Sequence changes in a minibinder against a Bacillota 4Fe-4S domain protein

The target is a 4Fe-4S Mo/W bis-MGD-type domain-containing protein from Bacillota.

Target sequence: MTRDIICTACPMGCPVTVELGENNAVLSVRGNQCKRGEKYAVAECTNPMRSLTSTVKVKGGVNPLVPVRSAKPVPKHLMLECMKIINAAEVAAPAAIGTVVVENILGTGVDIITTGSCPAKE

Starting binder: MEEPYMIDPRELQEAAKGKSPEEAAEAVEELVRRRFGDRAKMIEVESDGKILAVLFEVDDNIIAFQVEL

Nothing here is measured: all structures and binding effects are computational predictions.

1. With the starting binder as the baseline, I63T keeps predicted affinity about level. On the binder's third strand, I63 only grazes target T53, whereas threonine's hydroxyl hydrogen-bonds to it. Binder Y5 also picks up target T55, L65 and P67, but binder L55 loses target L80, so the changes may cancel. The baseline, always the best design so far, stays.

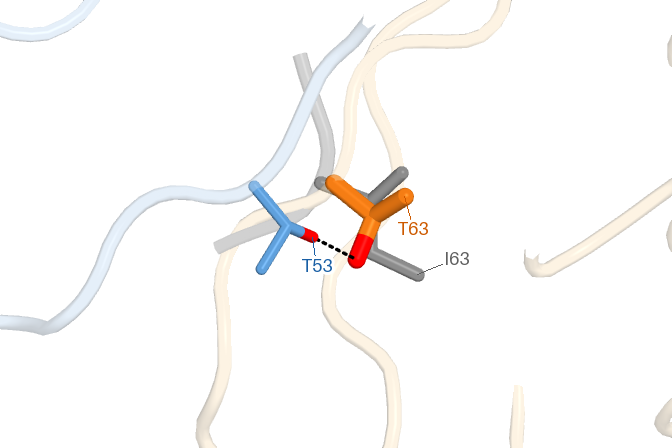
I63T beside target T53, with the old side chain gray, the new one orange and target residues blue. Only one of the repeated predictions is pictured each time, with dashes for its possible hydrogen bonds; only those that persist from model to model count as bonds in the text.

2. When P9L+E46Q+I63Y is introduced, predicted binding holds steady. Leucine in the binder's first helix adds target T55 to proline's contact with target L65, and the tyrosine rests against target T53. On the first strand, glutamine gives up the salt bridge to target K84 and just brushes target L80. The extra packing may offset that loss, and we keep the baseline.

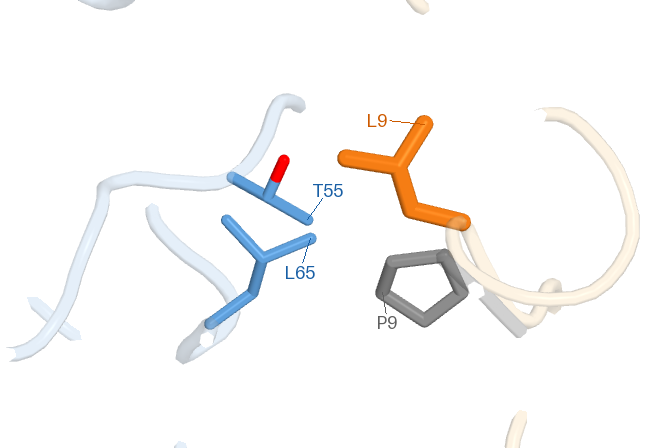
P9L with target T55 and L65.

3. After A53I, the binder shows a predicted gain in affinity. This second-strand position faces a target helix, where alanine reaches only M83 and isoleucine reaches L80 as well. The larger aliphatic side chain probably covers that hydrophobic surface more fully. This mutant becomes the baseline.

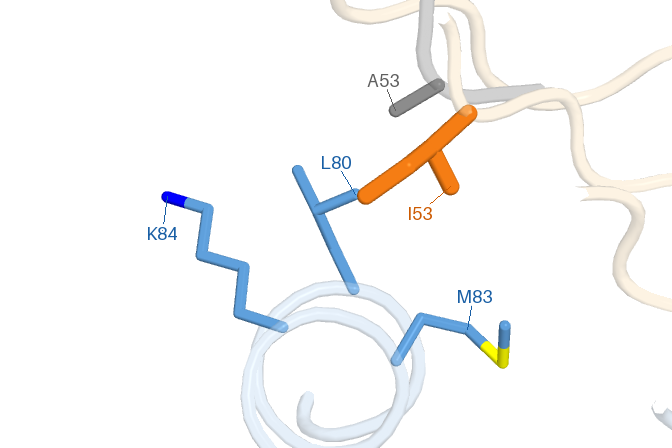
A53I with target L80, M83 and K84.

4. The R10N mutant is likely on par with the baseline in predicted binding. Arginine in the first helix hydrogen-bonds to the backbone of target V62, while the shorter asparagine only skims target P64. Binder I53 also loses target M83. The arginine's bond seems dispensable, but the swap earns no place.

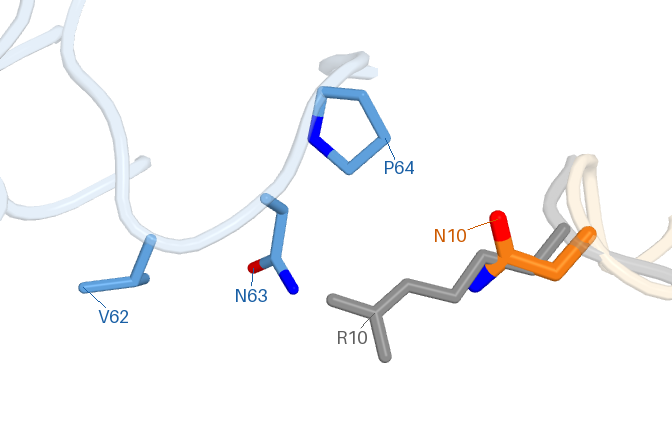
R10N with target V62, N63 and P64.

5. Introduced into this binder, E3L is a neutral change for predicted binding. Glutamate in the N-terminal loop lies marginally against target T53 and T115, and leucine finds no lasting partner. There seems little to lose here, and the baseline stands.

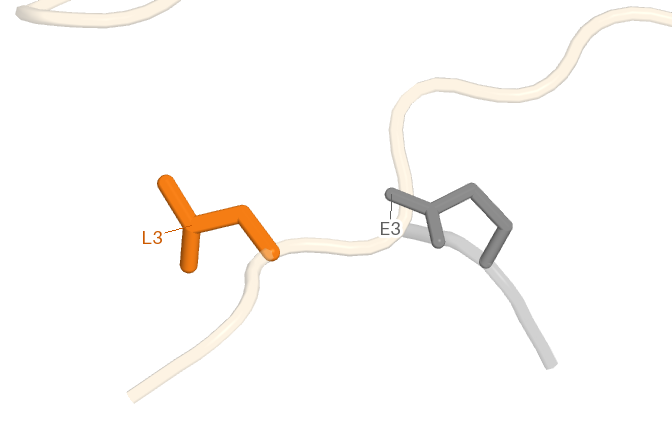
E3L, with the old binder laid onto the new pose and no target residue near enough to draw.

6. Against the baseline, E44M+L55V lowers predicted affinity. Methionine on the first strand lies against target L80, as glutamate does. On the second strand, however, leucine covers target M79 and L80, and valine holds neither. I suspect valine is too short, though the swaps are not tested separately. Both are dropped.

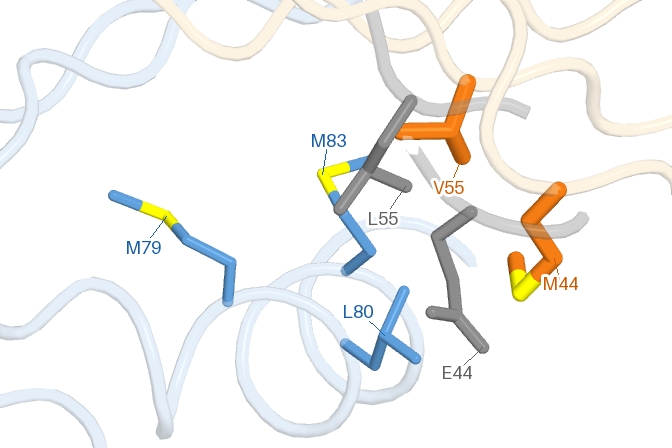
L55V and E44M with target M79, L80 and M83.

7. When P9Y+I63L goes in, modelled binding is essentially unchanged. Tyrosine keeps proline's contact with target L65 and extends to target P64, while leucine meets target T53 as lightly as isoleucine does. The wider contact brings no evident return, so neither swap is kept.

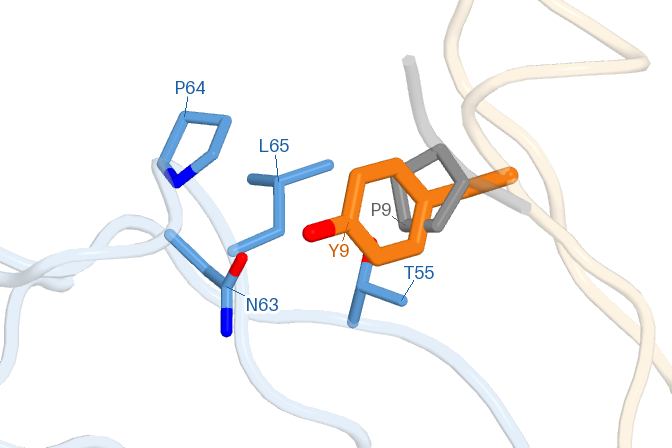
P9Y with target T55, N63, P64 and L65.

8. After I63L alone, we expect parity in affinity with the baseline. Both isomers sit at the fringe of target T53, which fits the lack of effect and suggests that this swap hides no benefit of P9Y in the previous mutant. Binder I63 stays.

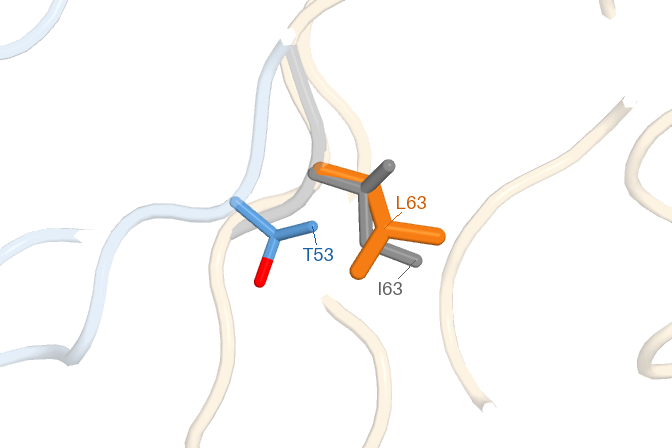
I63L beside target T53.

9. The I53W mutant is predicted to bind about as tightly as the baseline. Tryptophan lies against target M83 but lacks isoleucine's contact with target L80. Its broad ring may compensate, yet bulk beyond isoleucine appears to buy nothing, and we keep I53.

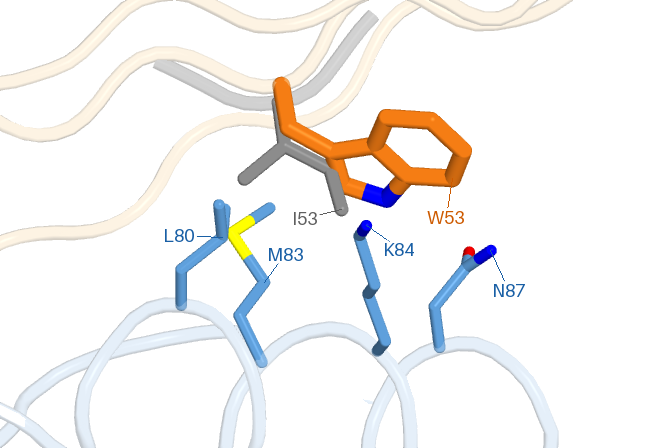
I53W with target L80, M83, K84 and N87.

10. In this binder, R10E+L55I+A64K is predicted to be neutral for binding. Lysine on the third strand preserves the main-chain pairing with target T53 and the contact with M83, and hydrogen-bonds to target S54, N87 and the T55 backbone. Glutamate loses the bond to target V62, and isoleucine trades target M79 and L80 for M83. Binder P9, E46 and I53 also shed contacts, perhaps balancing the lysine's gains. None of the swaps is carried forward.

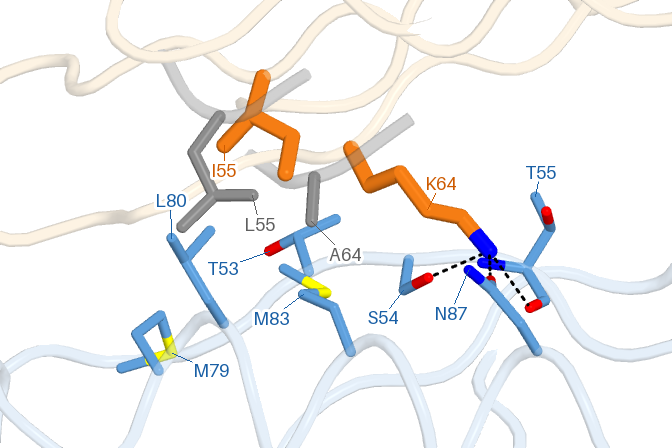
A64K and L55I with target T53, S54, T55, M79, L80, M83 and N87.

11. Relative to the baseline, E2P+E46D raises predicted affinity. In the N-terminal loop, glutamate has no regular partner, whereas proline settles against target P67, a plausible nonpolar match. Aspartate keeps the contact that binder E46 makes with target L80 in this baseline. The proline offers the more visible explanation, but neither swap is isolated. Both enter the baseline.

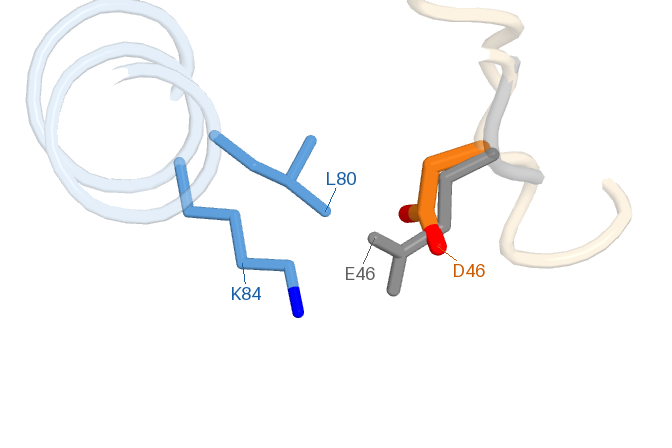
E46D with target L80 and K84.

12. When P2R+I63Y+A64E is introduced, predicted binding declines. Arginine loses proline's contact with target P67, although tyrosine leans on target T53 and glutamate hydrogen-bonds to target S54 and N87. The binder also shifts: its I43, L55 and D60 find new partners, but its P9 leaves target L65, and its E44 and D46 leave target L80. The new bonds may not repay that lost packing. We cannot single out a swap, and the mutant is set aside.

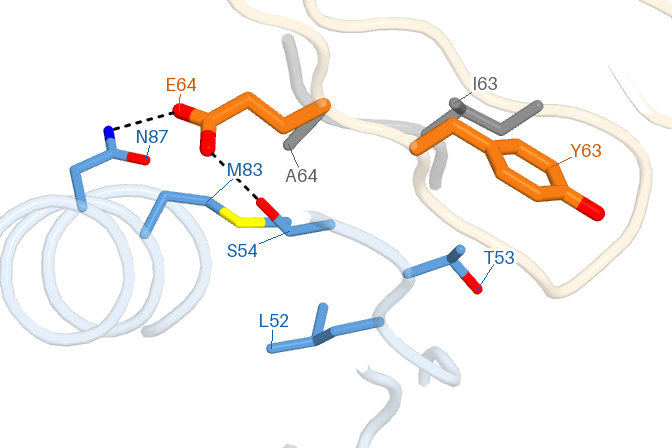
A64E and I63Y with target L52, T53, S54, M83 and N87.

13. After P4E+L12V+Q66H, the binder is expected to gain affinity. Binder positions 4 and 12 have no persistent target contact before or after. On the third strand, histidine gives up glutamine's hydrogen bond to target S54, keeps those to T55 and N87, and adds packing against target M83 and I86. Binder I53 also reaches target K84. A ring that both bonds and packs is the likeliest cause, though the other swaps could act indirectly. All three join the baseline.

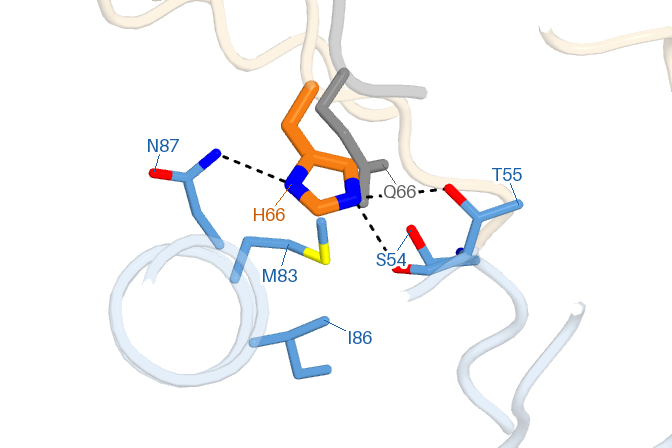
Q66H with target S54, T55, M83, I86 and N87.

14. The E44N+L55N+D60W mutant is predicted to bind far more loosely than the baseline. Beforehand, binder E44 and L55 rest on target L80 and M79 respectively, and loop residue D60 skirts target R50 and S51. The mutant cannot be placed reliably, so its contacts are unknown. Polar asparagines facing a hydrophobic patch are plausible culprits, as is the bulky tryptophan. The baseline stays.

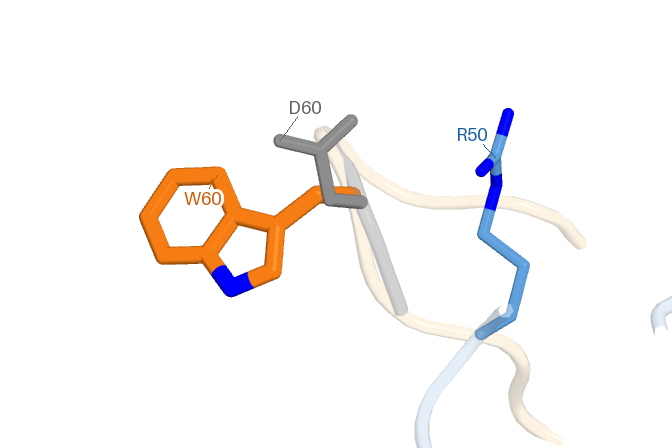
D60W near target R50, with the mutant laid onto the earlier design's pose.

15. Introduced together, I43R+D46N is a large setback for predicted binding. On the first strand, isoleucine grazes target K76 and aspartate lies against target L80, but neither replacement holds a contact. The binder moves, its N61 meeting target S51 while its I53, L55 and E57 lose target K84, M79 and K76 respectively. Both swaps make the binder more positive opposite a lysine-bearing helix, so poorer charge matching may be responsible. Neither is kept.

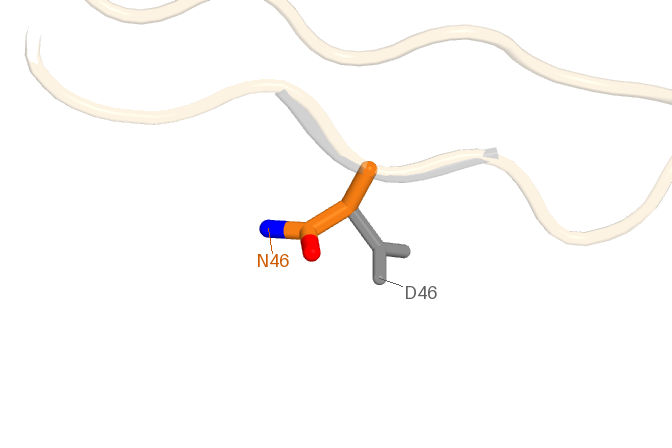
D46N, with the old binder laid onto the new pose and no target residue near enough to draw.

16. Compared with the baseline, D46E+L55F+E57K sharply lowers predicted affinity. The original residues supply packing against target L80 and M79 and, from binder E57, salt bridges to target R50 and K76. No trustworthy binding mode emerges for the mutant. Glutamate at 46 is tolerated in earlier designs, so I suspect the lysine, which would face positive partners, or crowding by phenylalanine. We discard all three.

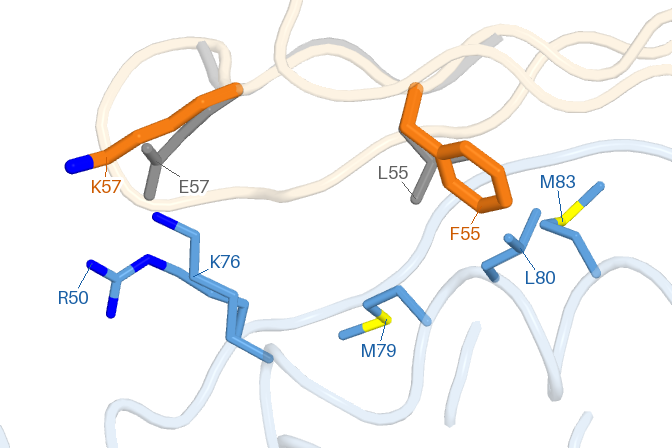
L55F and E57K with target R50, K76, M79, L80 and M83, the mutant laid onto the earlier design's pose.

17. When M1G is introduced, predicted binding improves. The binder's terminal methionine lies against target R69, and glycine makes no lasting contact, so the contacts do not explain the gain. This mutant becomes the baseline.

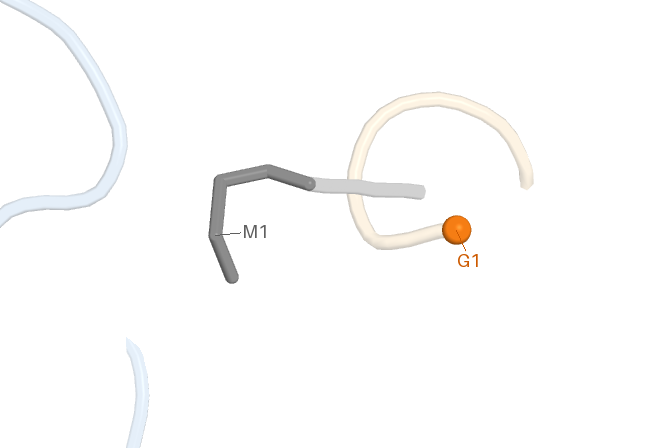
M1G, with the old binder laid onto the new pose and no target residue near enough to draw.

18. After I63V, the binder shows a predicted loss in affinity. Valine, like isoleucine, makes only glancing contact with target T53. Elsewhere, binder P2 gains target R69 and binder H66 loses target I86. Since threonine and leucine are tolerated in earlier backgrounds, the effect may be indirect, and the local contacts do not account for it. I63 stays.

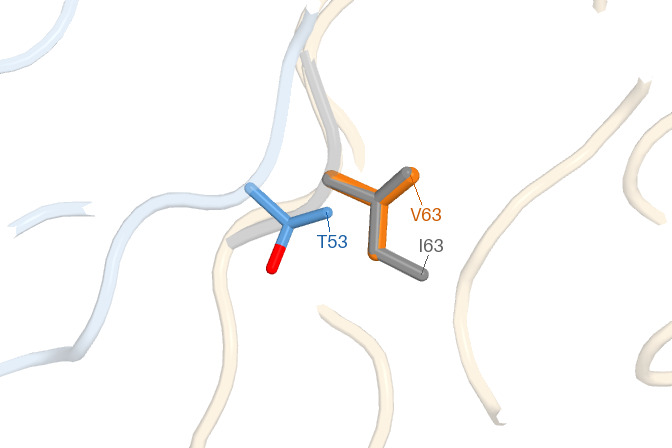
I63V beside target T53.

19. The H66F mutant is computed to bind more loosely than the baseline. Phenylalanine cannot make histidine's hydrogen bonds to target T55 and N87, and it leaves target M83 and I86 to lie against target K57, L65 and N87. New contacts from binder P2 to target R69 and binder D60 to target S51 do not rescue it. The site appears to need polar atoms as well as a ring, so H66 remains.

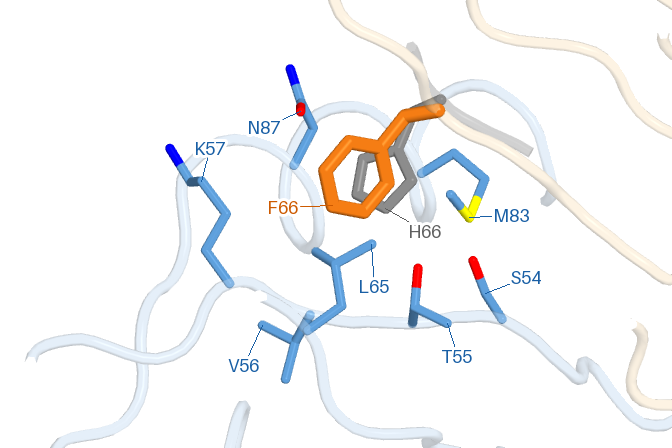
H66F with target S54, T55, V56, K57, L65, M83 and N87.

The best design overall is the mutant from step 17, carrying M1G+E2P+P4E+L12V+E46D+A53I+Q66H. It is predicted to bind far better than the starting binder, with a confidently modelled interface.

Final binder: GPEEYMIDPREVQEAAKGKSPEEAAEAVEELVRRRFGDRAKMIEVDSDGKILIVLFEVDDNIIAFHVEL

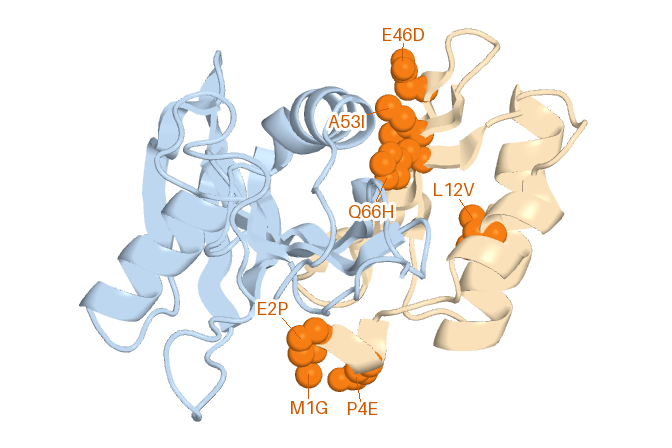
The whole final complex, with the target pale blue, the binder pale orange and side chains that differ from the start as orange spheres.

The predictions favor a binder that pairs with the target's strand and covers the neighboring helix. Binder I62 and A64 make main-chain hydrogen bonds to target S51 and T53, with I62 also lying against target R50, L52 and M79. The helix's M79, L80 and M83 favor aliphatic partners: isoleucine at binder 53, where tryptophan adds nothing, and leucine at 55. Binder 66 does best with histidine, which bonds to target T55 and N87 while covering M83 and I86.

Around that core, the models favor glutamate at binder 57 opposite target R50 and K76, acidic residues at 44 and 46 beside target L80, and nonpolar contact from binder M6 and P9 to target P67 and L65. They argue against phenylalanine at binder 66 and valine at 63. Less certainly, because those swaps come in groups, they also disfavor short or polar residues at 55 and added positive charge at 43, 46 or 57.